# Side-chain changes in a minibinder for a Micrococcaceae thioesterase

The target is a thioesterase from Micrococcaceae.

Target sequence: MSNFDHIKTIATPIDIQLRWSDQDINGHVNNARILTLMEEARIRATKQWTDTVPGLSGPRRVVRALNSIFNHEAHYGKETTVWVWIPKIGNTSFIFGHLLAQDGQPCVYTEVTMVVVDEHTGQPKPHDEEFRRILEAHSGPAFDSRIGSPRHRIEGGMKGQHLAGNQ

Starting binder sequence: MKPSEETLKKMYSVLVEKIDEFKAAGLSDEQIRETKQRLRLELDKNPDLTSKEAIAEAYRKLAEEVKNQ

Co-folded model of the target and the binder:
Amino acid sequence: MSNFDHIKTIATPIDIQLRWSDQDINGHVNNARILTLMEEARIRATKQWTDTVPGLSGPRRVVRALNSIFNHEAHYGKETTVWVWIPKIGNTSFIFGHLLAQDGQPCVYTEVTMVVVDEHTGQPKPHDEEFRRILEAHSGPAFDSRIGSPRHRIEGGMKGQHLAGNQ
Amino acid sequence: MKPSEETLKKMYSVLVEKIDEFKAAGLSDEQIRETKQRLRLELDKNPDLTSKEAIAEAYRKLAEEVKNQ
Repeated sequence: MSNFDHIKTIATPIDIQLRWSDQDINGHVNNARILTLMEEARIRATKQWTDTVPGLSGPRRVVRALNSIFNHEAHYGKETTVWVWIPKIGNTSFIFGHLLAQDGQPCVYTEVTMVVVDEHTGQPKPHDEEFRRILEAHSGPAFDSRIGSPRHRIEGGMKGQHLAGNQ
Repeated sequence: MKPSEETLKKMYSVLVEKIDEFKAAGLSDEQIRETKQRLRLELDKNPDLTSKEAIAEAYRKLAEEVKNQ
């Protein structure tokens, strides 16, 4: 079973409707827009898991870190799903995994580290038992972006330099 | 074939309810993950497996199988 097939057995599928305006002048979905779609996806997944929406009800959480790997461009007009799950659970933190796929091909993998905070003090706090159970139920391995991720767009590595945006 | 959103929600809701029971029965974190994966694959094979009660019974059987390996 491929790593992607494994992720599909544990992750929550969130169907995303792209808009033509999500593309930039280069004819593919802008990388910053993809991160916004990932955020929408984890909010919708959290609502499915907990019946809560961050910022309106339920535990407060803040983003501590974000890491993305862009293996393939995303395009308007393809069926788009973001697979959402929990690759890691810490004492006051957890990581959302987001795998954006189009027409069955994984394109972008994003991990976002969240910290759960006390709404009054803003300090990190340990997970309550109900939330811990939810995180555990949705846990699974990280996506291995090296497997089955051909770089079939640009020979010579020019895309990697530009999109990696060192700094 | 992808199960419906409603069926997946039931699958995870039942697991949330049972996770501490599985730990108390001696399943490791990895055995619980394997039990979840087997249930998810069973949903692909059995489109009639859609009620919470049926899903809970399938979890019980699969957890026993995983524990006994």

All structures and binding effects here are computed rather than measured, so they may be mistaken.

## The middle of binder helix 2

Candidate 1. Binder Gln37 only grazes target Met1, His6 and Thr9. What does Q37L do to binding?

Prediction: The change is expected to enhance affinity greatly. Leu37 settles against all three residues, probably because a nonpolar side chain covers this patch better than an amide, although binder Glu5 and Leu8 lose their contacts. Q37L enters the parent sequence, the best design so far, against which the next candidate is judged.

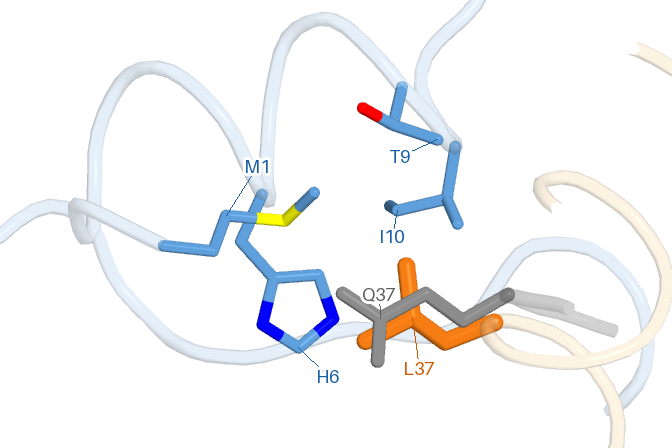
Q37L beside target Met1, His6, Thr9 and Ile10, with the old side chain gray, the new one orange and target residues blue. Throughout, dashed lines are the polar contacts of just the one model drawn; the text goes by what most predictions agree on, which may be fewer bonds.

Candidate 2. Binder Lys36 lies against target Ile10 and hydrogen-bonds to the backbone of Ala137 and Ser139. How does K36R, which keeps the charge, fare?

Prediction: This is a far poorer predicted binder, and the parent sequence stays. No reliable bound arrangement emerges. Lysine's compact ammonium tip may suit the backbone carbonyls better than arginine's broad guanidinium group.

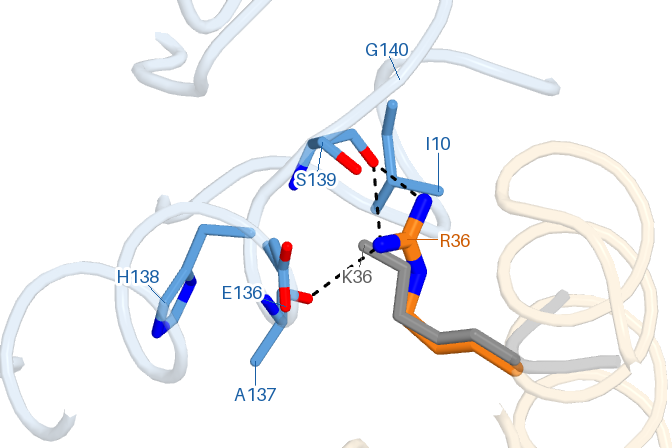
K36R with target Ile10 and the stretch from Glu136 to Gly140.

Candidate 3. What if K36F puts an aromatic ring in place of the same lysine, between target Ile10 and the backbone of Ala137 and Ser139?

Prediction: Predicted binding is sharply reduced, so Lys36 remains. The binder cannot be placed with confidence. Phenylalanine has no side-chain hydrogen-bond donor, and nonpolar bulk is presumably no substitute.

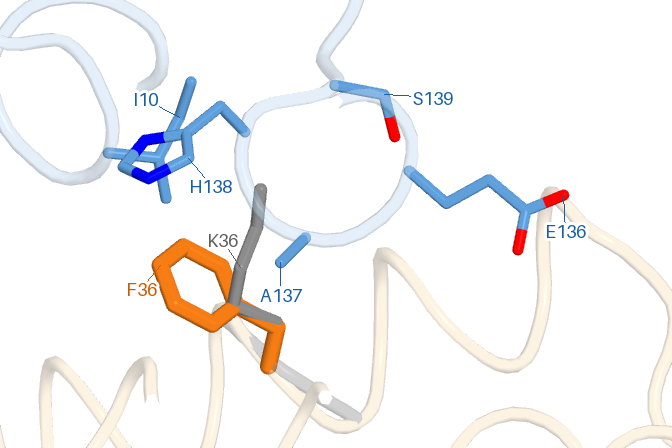
K36F laid onto the parent's pose, near target Ile10, Ala137 and Ser139.

## Both binder helices

Candidate 4. Binder Ile19, on helix 1, touches target Arg133, Glu136 and Ala137, while binder Lys36 spans target Ile10, Ala137 and Ser139. What follows from I19R+K36R?

Prediction: The pair is expected to reduce affinity greatly and is dropped. There is no trustworthy pose to inspect. K36R was already damaging alone and could account for the result, leaving the effect of Arg19 unknown.

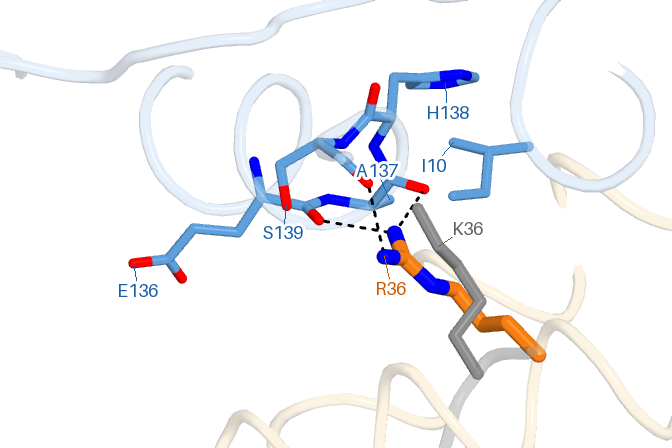
The K36R change of this pair, with target Ile10 and Glu136 through Ser139.

Candidate 5. Binder Tyr12 hydrogen-bonds to the backbone of target Ile10 and rests on Ala137 and His138. Binder Leu37 covers target Met1, His6 and Thr9. How does Y12F+L37Y compare?

Prediction: It is a better predicted binder, and both changes join the parent sequence. Phe12 gives up the hydrogen bond but keeps the ring contacts, while Tyr37 extends its patch to target Ile10. Binder Glu5 regains contact with target Gln48, and binder Leu41 leaves target Met1. The broader ring at 37 may supply the gain, but the two changes cannot be separated.

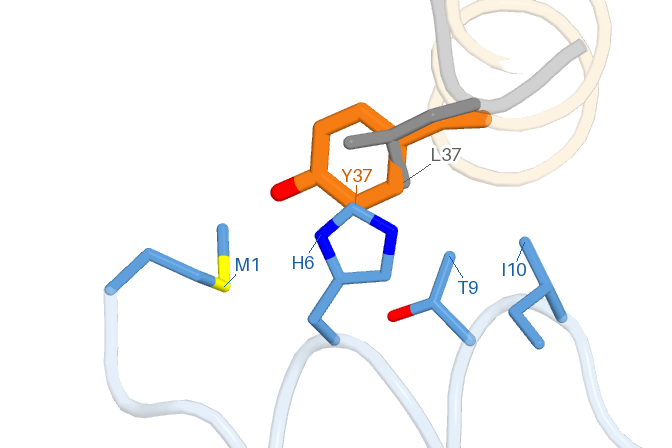
L37Y among target Met1, His6, Thr9 and Ile10.

Candidate 6. Binder Phe12 meets target Ala137 and His138, and binder Lys36 still holds target Ile10, Ala137 and Ser139. What is the effect of F12Y+K36R?

Prediction: Predicted binding is much reduced, and neither change is kept. Tyr12 recovers its bond to the target Ile10 backbone and Arg36 reproduces lysine's contacts. However, binder Ile19 loses target Arg133, and binder Tyr37 loses target His6 and Ile10. Given candidate 2, arginine is the likelier cause, perhaps by unsettling its neighbor.

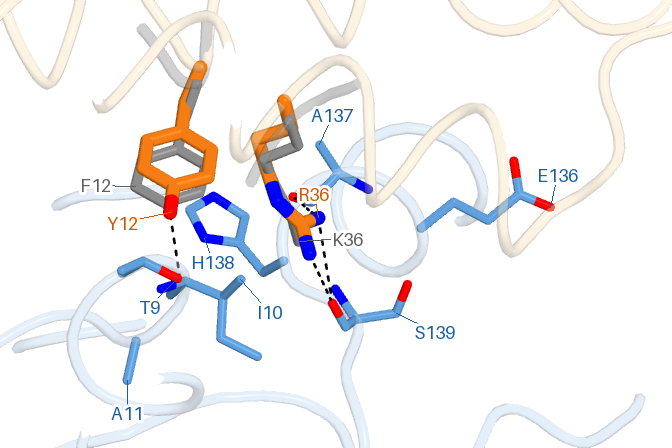
F12Y+K36R with target Thr9 through Ala11 and Glu136 through Ser139.

## Along binder helix 1

Candidate 7. Binder Glu5 touches and hydrogen-bonds to target Gln48, and binder Leu8 sits against target Pro13. What does E5D+L8Y do?

Prediction: The result is a much poorer predicted binder, which is set aside. Asp5 has no lasting target contact, Tyr8 stays on Pro13, and binder Tyr37 slips off target Ile10. Aspartate may be too short to reach Gln48, though the larger ring at 8 could also contribute.

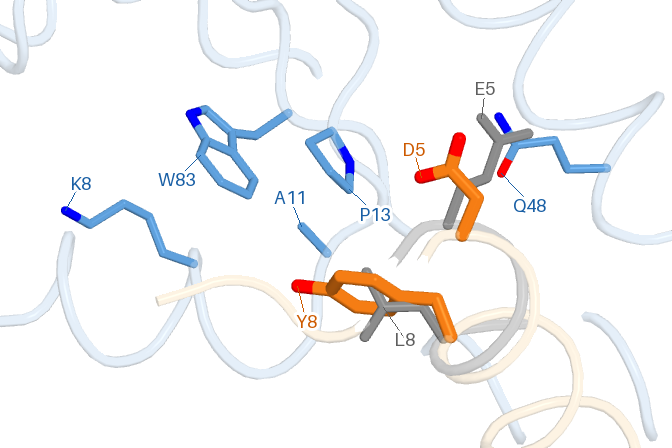
E5D+L8Y near target Lys8, Ala11, Pro13, Gln48 and Trp83.

Candidate 8. Binder Val16 contacts Arg133 and Ile134 on a target helix. What happens when V16A trims it to a methyl group?

Prediction: Predicted binding is improved, and V16A is carried forward. Ala16 reaches the same residues, although binder Ile19 loses target Arg133. A smaller side chain plausibly lets the helices fit together more comfortably, and alanine also favors helix formation more than valine does.

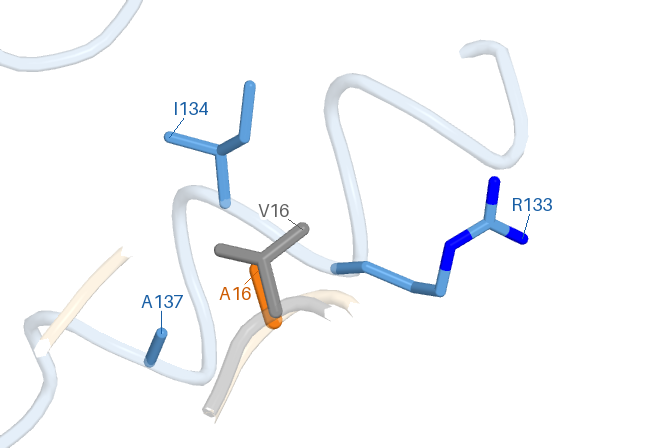
V16A facing target Arg133, Ile134 and Ala137.

Candidate 9. Binder Asp20 forms salt bridges with target Arg132 and Arg133, but also lies near the like-charged target Glu129. How does D20A fare?

Prediction: D20A is expected to reduce affinity substantially, so Asp20 stays. Ala20 makes only glancing contact with Arg133. Losing all polar interaction with this charged patch apparently costs more than any relief from repulsion.

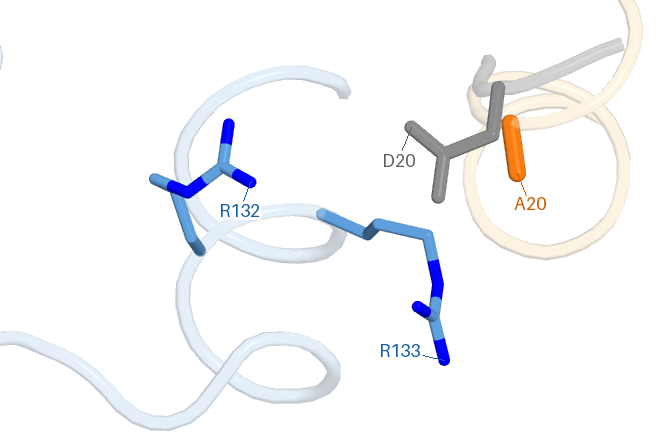
D20A opposite target Arg132 and Arg133.

Candidate 10. Binder Phe12 now rests on target His138. Binder Lys23 forms a salt bridge with target Glu136, close to the positive target Arg132. What comes of F12L+K23Y?

Prediction: This candidate is a far poorer predicted binder and is discarded. Its placement is too uncertain to read contacts from. Losing the ring at 12, the charge at 23 or both could be responsible.

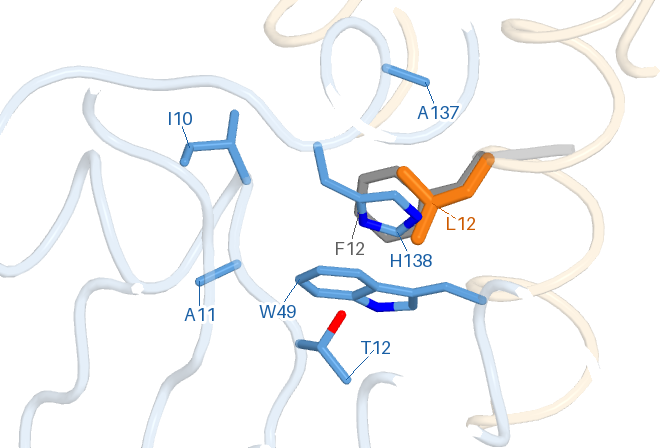
F12L laid onto the parent's pose, near target Ile10, Trp49, Ala137 and His138.

## Around target Thr9

Candidate 11. Binder Arg40, on helix 2, lies along target Thr9 and hydrogen-bonds to its backbone. What does R40N do?

Prediction: Predicted binding is greatly reduced, and Arg40 is retained. Asn40 makes the same kinds of contact, but the binder shifts. Its Arg33 loses a hydrogen bond to target Ser139, and its Tyr37 leaves target His6 and Ile10. The shorter side chain may reach Thr9 only at the expense of the surrounding fit.

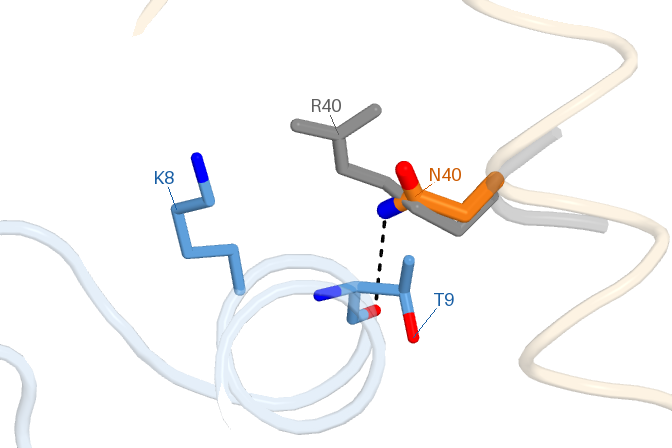
R40N beside target Lys8 and Thr9.

Candidate 12. Binder Tyr37 covers target Met1, His6, Thr9 and Ile10. What if Y37Q restores the starting residue?

Prediction: The reversion is expected to reduce affinity markedly and is not adopted. Gln37 touches only Thr9, and binder Arg40 loses its bond to that residue's backbone. Together with candidate 1, this suggests that the patch rewards nonpolar surface.

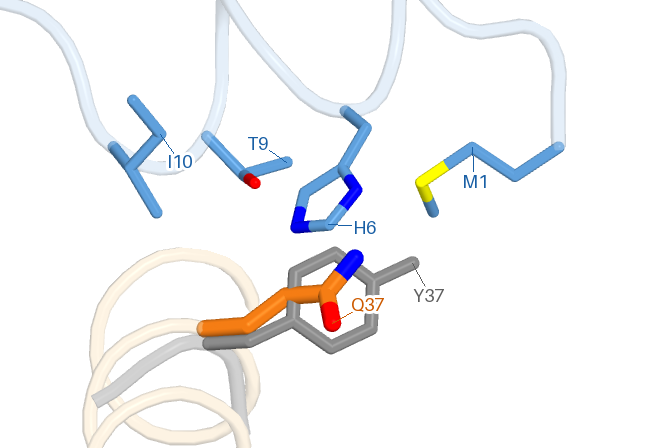
Y37Q against target Met1, His6, Thr9 and Ile10.

## Target Gln48 and the stretch from Glu129 to Pro141

Candidate 13. Binder Lys9, on helix 1, leans on target Gln48. How does K9R compare?

Prediction: K9R gives a poorer predicted binder, so lysine stays. Arg9 still meets Gln48, but binder Leu8 loses target Pro13 and binder Tyr37 loses target Ile10. The local contact does not explain the decline, though those more distant losses might.

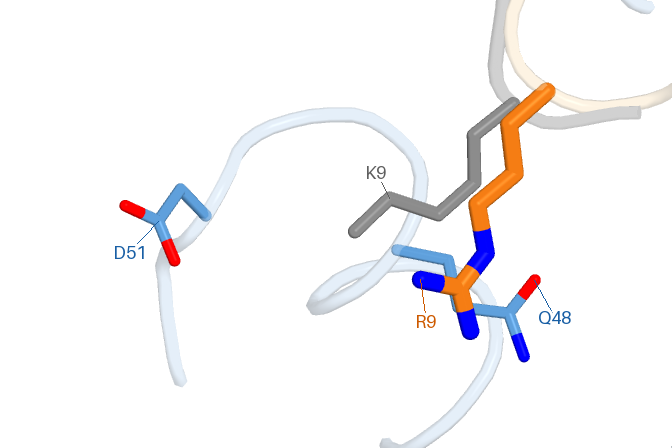
K9R near target Gln48 and Asp51.

Candidate 14. Binder Asp20 pairs with target Arg132 and Arg133 near Glu129. Binder Arg33, on helix 2, touches and hydrogen-bonds to target Ser139. What results from D20N+R33L?

Prediction: Predicted binding is essentially unchanged, and the parent sequence stands. Asn20 trades the salt bridges for a hydrogen bond to Glu129, and binder Ala16 gains a backbone hydrogen bond to target Arg133. Leu33 merely brushes target Ser139, Gly140 and Pro141. New bonds and reduced repulsion may offset the losses, but neither change is tested alone.

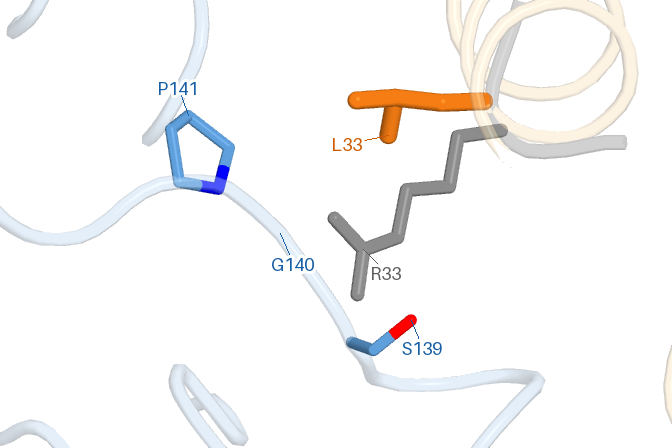
R33L beside target Ser139, Gly140 and Pro141.

Candidate 15. Binder Lys23 pairs with target Glu136 while sitting near target Arg132. What is the effect of K23R?

Prediction: The change is expected to reduce affinity and is left out. Arg23 keeps both the salt bridge and the like-charged neighbor, while binder Tyr37 loses target Ile10. Nothing in the contacts at 23 accounts for the difference.

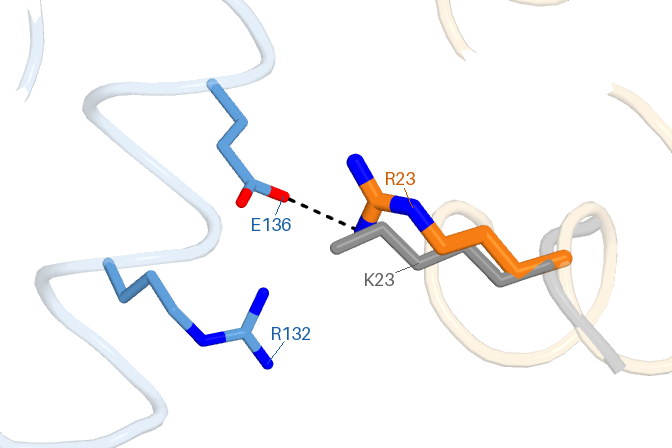
K23R with target Arg132 and Glu136.

Candidate 16. Binder Leu15, on helix 1, rests against target Ala137. How does L15Q fare?

Prediction: It is a much poorer predicted binder, so Leu15 remains. Gln15 still touches Ala137, and binder Ile19 and Lys36 even gain contacts nearby. Yet binder Glu5, Leu8 and Arg33 lose interactions with target Gln48, Pro13 and Ser139, respectively. A polar amide is probably a poor partner for alanine's methyl group.

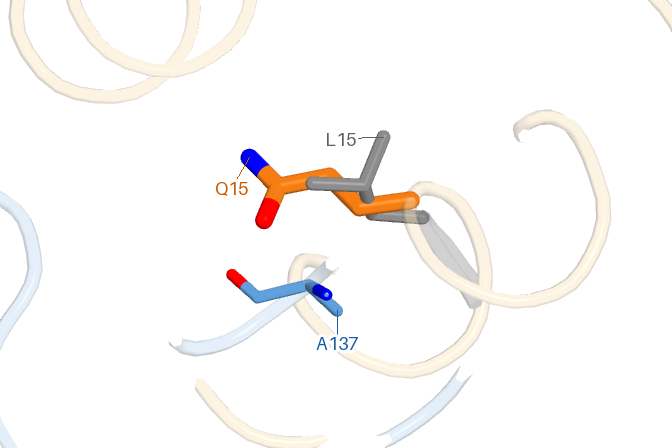
L15Q facing target Ala137.

## The whole interface

The best design is candidate 8, which carries Y12F+V16A+Q37Y relative to the start. It is a far better predicted binder than the starting sequence, and its interface is modelled with confidence.

Final binder sequence: MKPSEETLKKMFSVLAEKIDEFKAAGLSDEQIRETKYRLRLELDKNPDLTSKEAIAEAYRKLAEEVKNQ

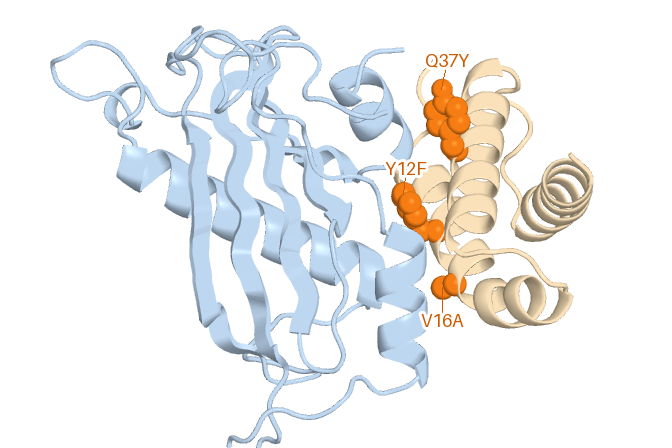
The final complex, with the target pale blue, the binder pale orange and side chains that differ from the start as orange spheres.

On binder helix 2, the predictions favor a sizable nonpolar or aromatic residue at 37 over target Met1, His6 and Thr9, with tyrosine also reaching Ile10. They favor lysine at 36, bonded to the backbone of target Ala137 and Ser139, and the long arginine at 40 along target Thr9.

On binder helix 1, they favor a small alanine at 16 against target Arg133 and Ile134, and a nonpolar leucine at 15 against target Ala137. Position 20 appears to need a polar group for the target's charged patch, with aspartate preferred to alanine and asparagine tolerated alongside R33L. Binder Glu5, Leu8 and Phe12 meet target Gln48, Pro13 and His138, but evidence for them comes only from paired changes.

The predictions argue against glutamine at binder positions 15 and 37, phenylalanine at 36 and asparagine at 40. They also disfavor arginine in place of lysine at 9, 23 and 36, where keeping the charge is not enough to preserve predicted affinity.